# Mutating a nanobody against a BrnT family toxin

An isoleucine on one of the target's β-strands lies beneath CDR2 of the starting nanobody, flanked by tyrosines and a short loop. The target is a BrnT family toxin from Dyadobacter, possibly a single domain of it. Every structure here is a prediction, and every binding outcome is computed from those structures rather than measured.

Target sequence: MIEFEWDQNNIKHVCDDYPERGNTVFGVESVFYDPDFLVTSKRLIRGELRYYAVGVNSLEMVKAVVYTISGTKVRPISCWPANKQTKRYYYENRKN

Starting nanobody: EVQLVESGGGLVQAGGSLRLSCVASGITIKNNLMAWYRQPPGNERDWVATILHGATDYADSVKGRFTVSRDNAKNTLYLQMNSLEPEDTATYYCWDQSNKIWGQGTLVTVSS

Numbering is sequential along each chain and follows no antibody scheme. Target residues are marked as such, and all others belong to the binder. Each round mutates the parent sequence, the best design so far, and is compared with it.

## Round 1: K30T/N31D

The K30T/N31D variant, modelled with the target, is seemingly a much weaker binder. In the parent's CDR1, N31 rests against target P35 and K30 grazes it, but the variant has no reliable placement. Removing a positive charge and adding a negative one near target D34 may be unfavorable.

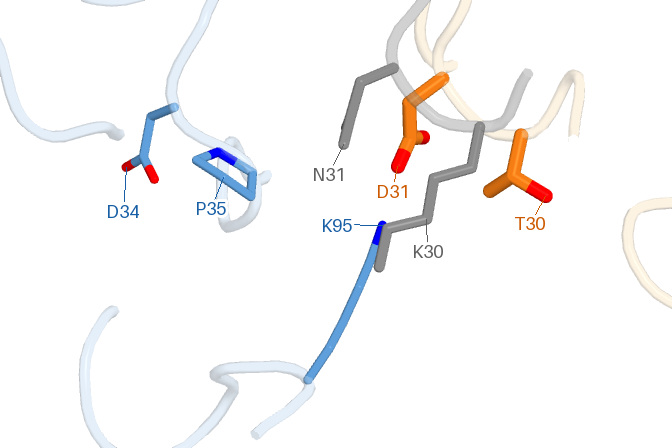
K30T/N31D near target D34, P35 and K95, with old side chains gray, new ones orange and target residues blue. Each close-up shows one of several predicted models, with close polar atoms joined by dashes; a bond that most other predictions lack is treated as absent in the text.

## Round 2: G54R/D57E

The prediction for G54R/D57E is a setback. In CDR2, G54 skims target V39 and Y51, whereas R54 skims only V39. E57 still lies against target I69 but lacks the aspartate's hydrogen bond to the target G71 backbone. Q97 gains hydrogen bonds, but A55 and N31 lose packing, which may outweigh them.

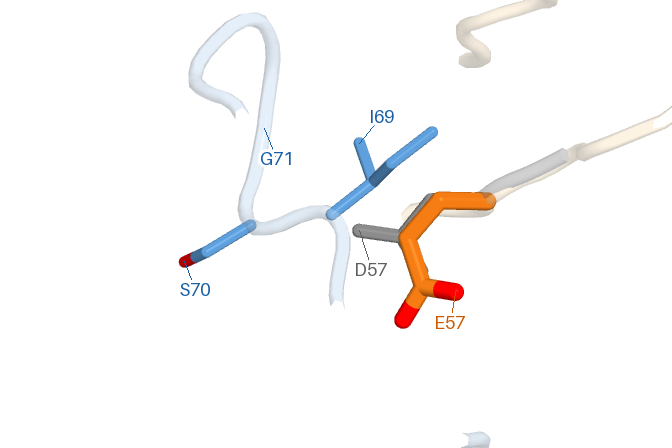
D57E beside target I69, S70 and G71.

## Round 3: N31T/L33V

With N31T/L33V, the binder likely ranks below the parent sequence. Both CDR1 positions keep their partners, target P35 and T72 respectively, and V33 adds target I2. Q97 loses its hydrogen bond to the target T72 backbone while others form elsewhere, so the contacts do not clearly explain the decline.

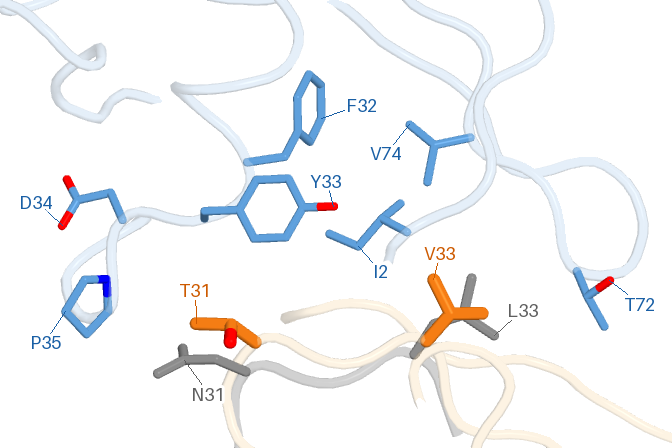
N31T/L33V with target I2, P35, T72 and nearby residues.

## Round 4: L52W/A55G

The computed verdict on L52W/A55G is sharply reduced binding. In the parent, L52 meets target I2 and I69, and A55 nestles against target Y51, Y67 and I69. The variant finds no convincing pose. Tryptophan may be too large for this hydrophobic patch, while glycine gives up a packing methyl group.

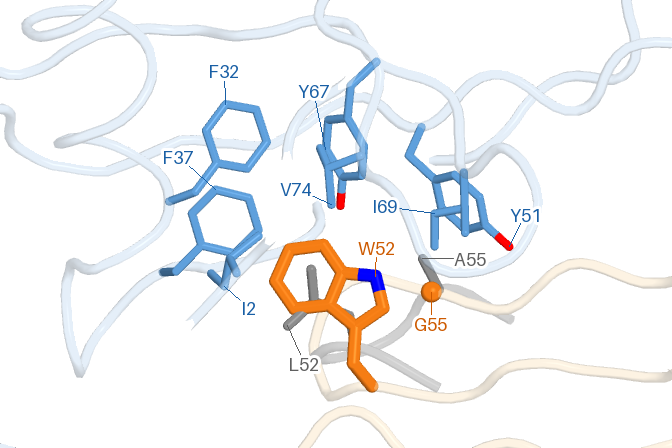
L52W/A55G among target I2, Y51, Y67, I69 and their neighbors.

## Round 5: T50D/T56R

T50D/T56R is predicted to weaken binding greatly. T50 in CDR2 ordinarily packs against target I69 and hydrogen-bonds to the target G71 backbone, while the T56 backbone bonds to target Y51. The variant cannot be placed with confidence, possibly because a charged aspartate is costly to bury beside isoleucine.

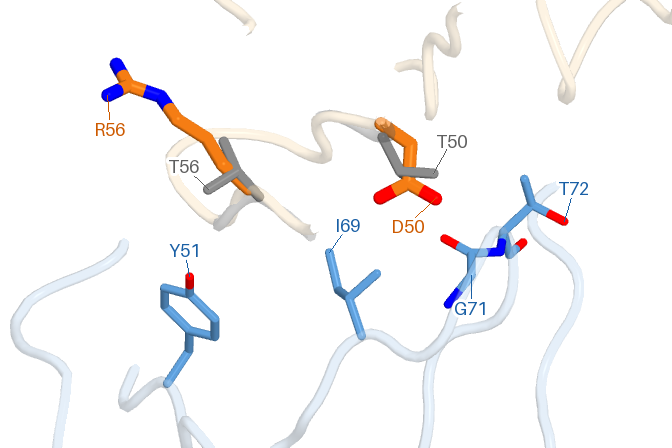
T50D/T56R laid onto the parent's pose, with target Y51, I69, G71 and T72.

## Round 6: L33I/S98E

Modelled in complex, L33I/S98E appears to be a far weaker binder. The parent sets L33 against target T72 and pairs the backbone of S98, in CDR3, with that of target M1. The variant's pose is uncertain. Isoleucine's branching could alter the fit, or glutamate could be repelled by target E3.

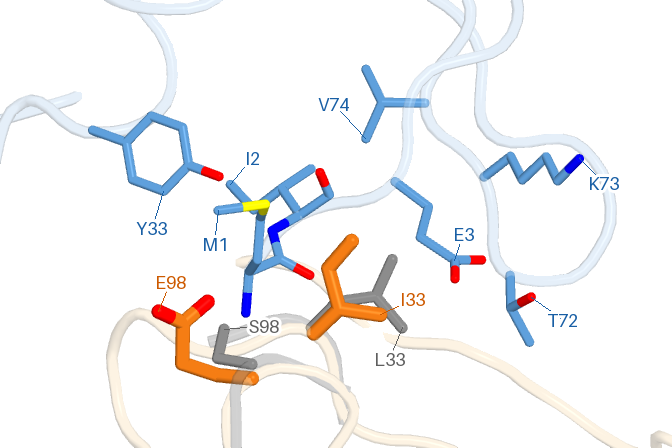
L33I/S98E near target M1, E3, T72 and adjacent residues.

## Round 7: A55M/T56F

A55M/T56F amounts to a large predicted setback. Both mutations add bulk where CDR2 approaches target Y51, and no dependable complex emerges. Methionine may overfill the space that alanine occupies among target Y51, Y67 and I69, though phenylalanine could also be responsible.

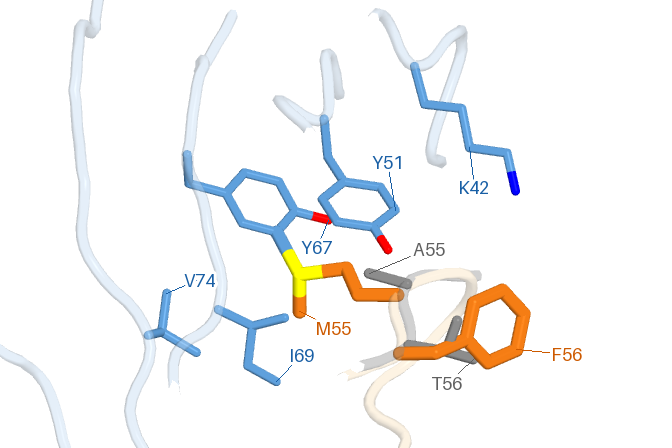
A55M/T56F near target K42, Y51, Y67, I69 and V74.

## Round 8: T50H/D57E

With T50H/D57E, predicted binding falls far below that of the parent sequence. Both original residues contact target I69 and hydrogen-bond to the target G71 backbone, and the variant has no credible pose. Since E57 allows a pose in round 2, the bulky histidine is the likelier cause.

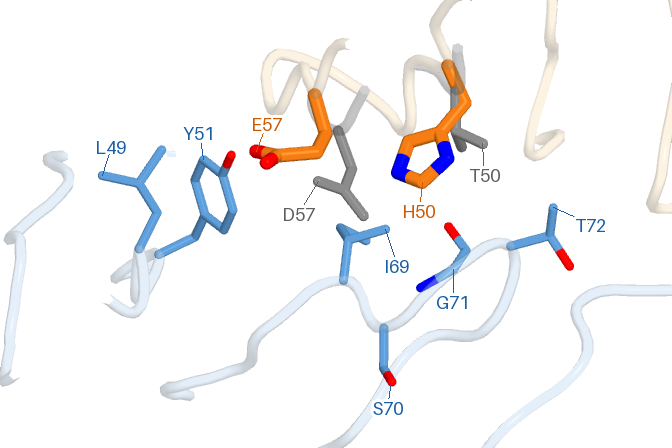
T50H/D57E with target I69, G71 and surrounding residues.

## Round 9: N31S/L33P

The modelled verdict on N31S/L33P is greatly reduced binding. The parent's CDR1 contacts with target P35 and T72 give way to an unresolved placement. Proline removes a backbone NH and may distort the loop, while serine offers less packing surface.

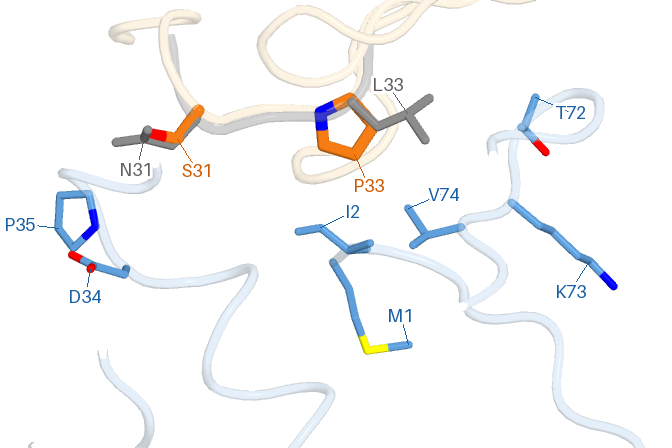
N31S/L33P near target D34, P35, T72 and their neighbors.

## Round 10: N31K/T50F

N31K/T50F is expected to weaken binding severely. Lysine replaces the asparagine at target P35, and phenylalanine removes the hydroxyl beside the target G71 backbone. As with both earlier T50 variants, no trustworthy pose results, suggesting that this position needs a small, uncharged side chain.

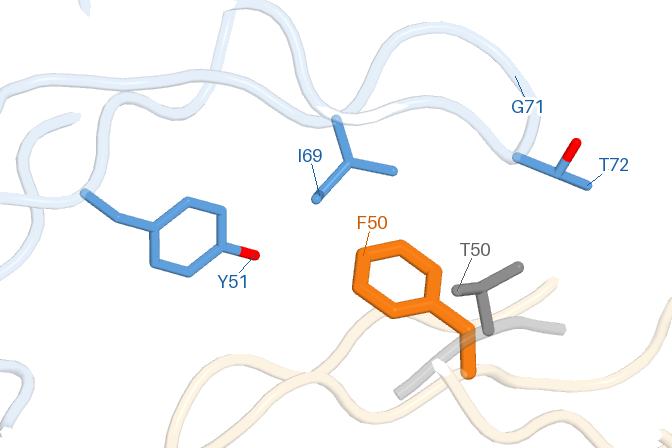
T50F beside target Y51, I69, G71 and T72.

## Round 11: G54F/T56V

In the model, G54F/T56V looks like a much weaker binder. The parent's light G54 contact with target V39 and Y51, and its T56 backbone bond to the latter, give way to an uncertain arrangement. CDR2 may need glycine's flexibility to turn, although the loss of the threonine hydroxyl could also matter.

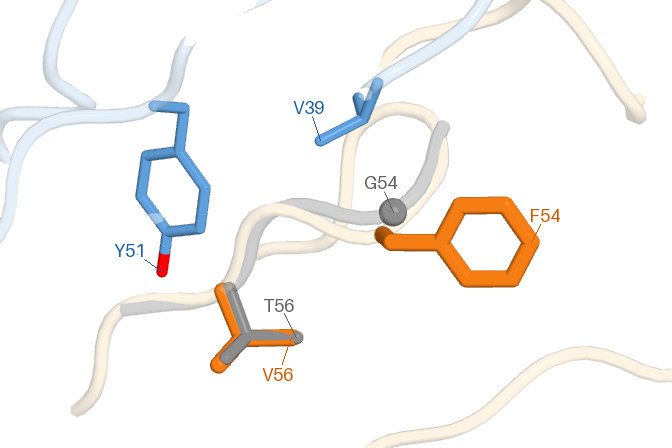
G54F/T56V near target V39 and Y51.

## Round 12: L33Q/Q97E

For L33Q/Q97E, the computed result is a major setback. The parent's L33 rests on target T72, and Q97 in CDR3 hydrogen-bonds to the backbones of target E3 and T72. The variant lacks a reliable pose. Glutamate cannot donate hydrogen bonds as glutamine does, and glutamine may pack less well than leucine.

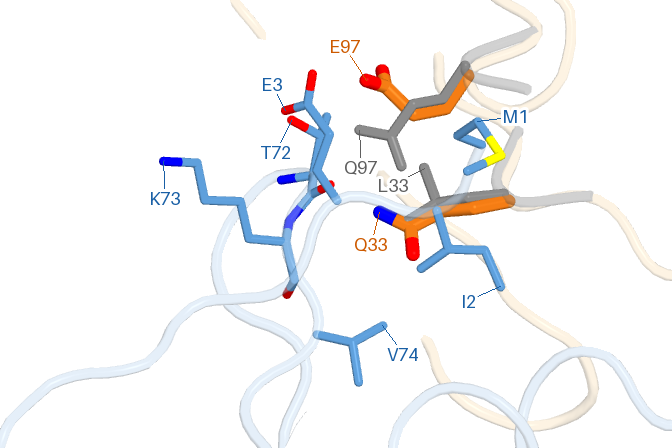
L33Q/Q97E laid onto the parent's pose, near target E3, T72 and adjacent residues.

## Round 13: A35L/N99P

With A35L/N99P, the binder is predicted to rank below the parent sequence. At the end of CDR1, L35 packs against target T72, which alanine only brushes, while L33 shifts from that threonine to target I2. Position 99 has no stable target contact either way. The leucines may compete for space, or proline may strain CDR3.

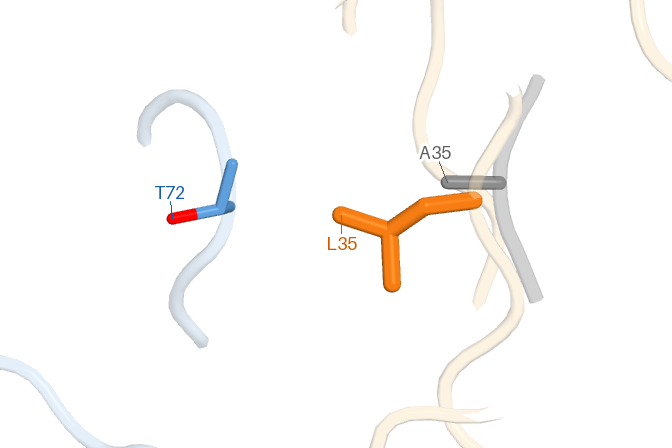
A35L beside target T72.

## Round 14: K30R/K100E

The predicted verdict on K30R/K100E is reduced binding. R30 trades a glancing contact with target P35 for proximity to the like-charged target K95. In CDR3, E100 loses the lysine's salt bridge to target E3. Both electrostatic changes plausibly hurt, despite new packing of W95 against target T72.

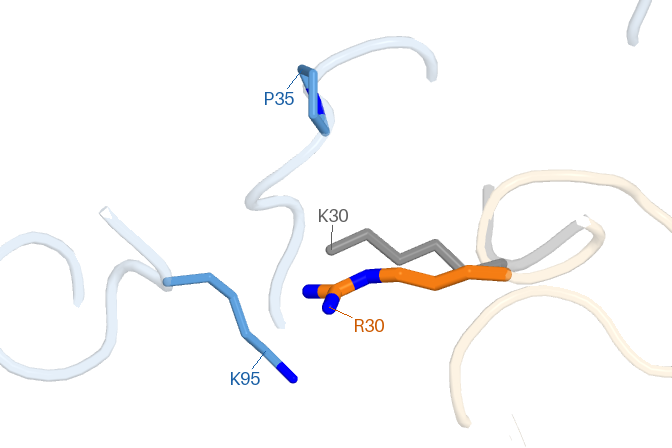
K30R near target P35 and K95.

## Round 15: G54V/Q97Y

G54V/Q97Y substantially weakens modelled binding. V54 presses more closely on target V39, and Y97 packs against target T72 and pairs backbones with target M1. However, the glutamine's hydrogen bonds disappear, L33 leaves target T72, and K30 nears the like-charged target K95. The added packing apparently fails to compensate.

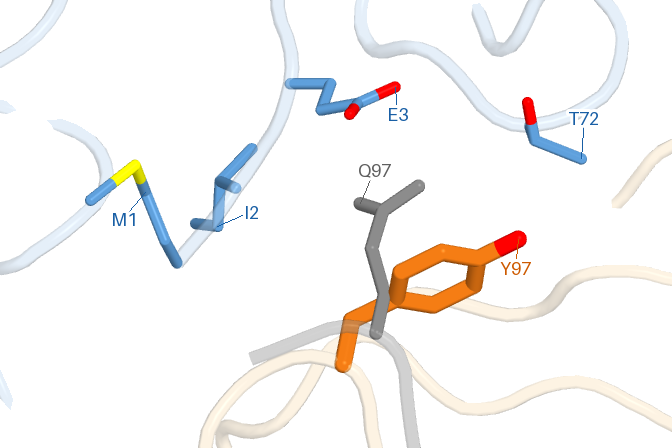
Q97Y with target M1, I2, E3 and T72.

## Round 16: L52Q/Q97E

The L52Q/Q97E model points to a far weaker binder. A polar amide replaces the leucine against target I2 and I69, and an acid again replaces the glutamine beside target E3. No convincing pose forms. Both E97 variants share this fate, consistent with charge repulsion, though neither isolates it.

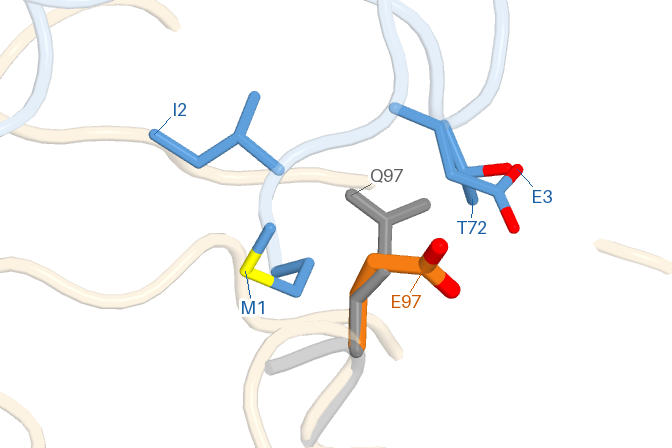
Q97E laid onto the parent's pose, with target M1, I2, E3 and T72.

## Round 17: T56S/D57E

T56S/D57E comes out as a neutral change in the prediction, and the parent sequence is retained. S56 preserves the backbone bond to target Y51. E57 stays against target I69 but loses the bond to target G71, and A55 no longer packs on that isoleucine. These contacts may be dispensable, which casts suspicion on G54R in round 2.

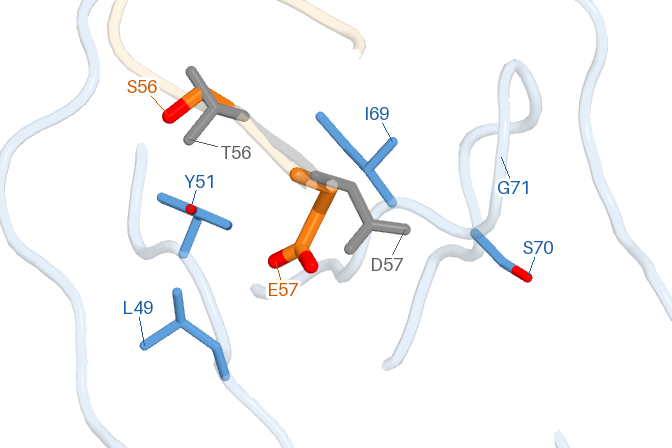
T56S/D57E near target L49, Y51, I69, S70 and G71.

## Round 18: N31Y/A55S

With N31Y/A55S, the binder likely ranks above the parent sequence, which it now replaces. Y31 keeps the contact with target P35, and aromatic rings generally stack well on proline. S55 gives up target I69 but stays against target Y51 and Y67, adding a hydrogen bond to the latter. H53 also gains a bond to the target F32 backbone. Either mutation could account for the gain.

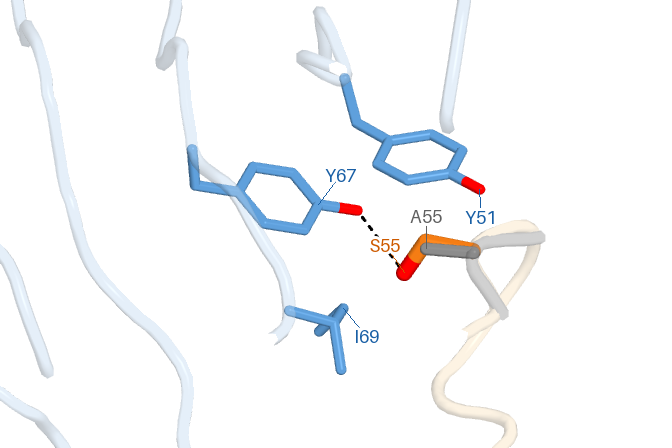
A55S among target Y51, Y67 and I69.

## Round 19: D57S/S98R

The computed verdict on D57S/S98R is improved binding, and both mutations are carried forward. S57 still packs against target I69 and now hydrogen-bonds to its backbone instead of that of target G71. Position 98 only grazes target M1 both before and after. A neutral hydroxyl may suit this strand better than a carboxylate, although the arginine's share cannot be separated.

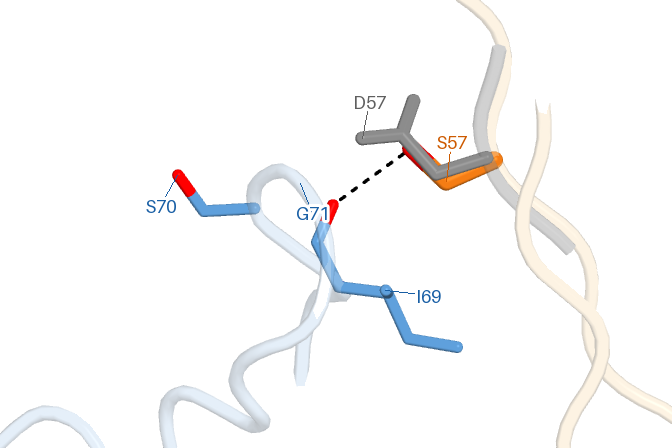
D57S beside target I69, S70 and G71.

## The resulting design

The best design overall is N31Y/A55S/D57S/S98R. It has a confidently modelled interface and is predicted to bind far better than the starting nanobody.

Final sequence: EVQLVESGGGLVQAGGSLRLSCVASGITIKYNLMAWYRQPPGNERDWVATILHGSTSYADSVKGRFTVSRDNAKNTLYLQMNSLEPEDTATYYCWDQRNKIWGQGTLVTVSS

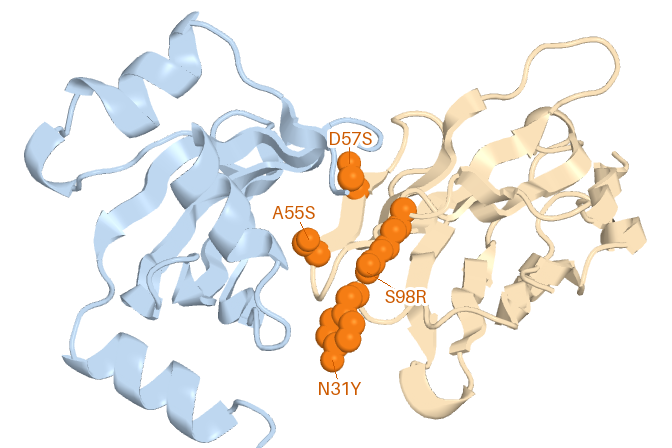
The final complex, with the target pale blue, the binder pale orange and the side chains that differ from the start as orange spheres.

## What the predictions favor

Because every mutation is tested as part of a pair, single-position preferences remain inferences. The predictions favor a CDR2 with small hydroxyl side chains around target Y51, Y67, I69 and G71: threonine at 50, serine at 55 and 57, and threonine or serine at 56. They also favor keeping G54, hydrophobic L52 against target I2, and H53 against target F32 and F37.

Around this core, the favored design places an aromatic ring at 31 on target P35, with L33, Y37 and W95 against target T72 and W47 against target G71. In CDR3, it retains a neutral hydrogen-bond donor at 97 and a positive charge at 100 for target E3.

The models argue against bulky side chains at 50 and 54–56, replacing either leucine at 33 or 52, acidic residues near target E3, and positive charge close to target K95. Added packing alone does not ensure a better predicted binder.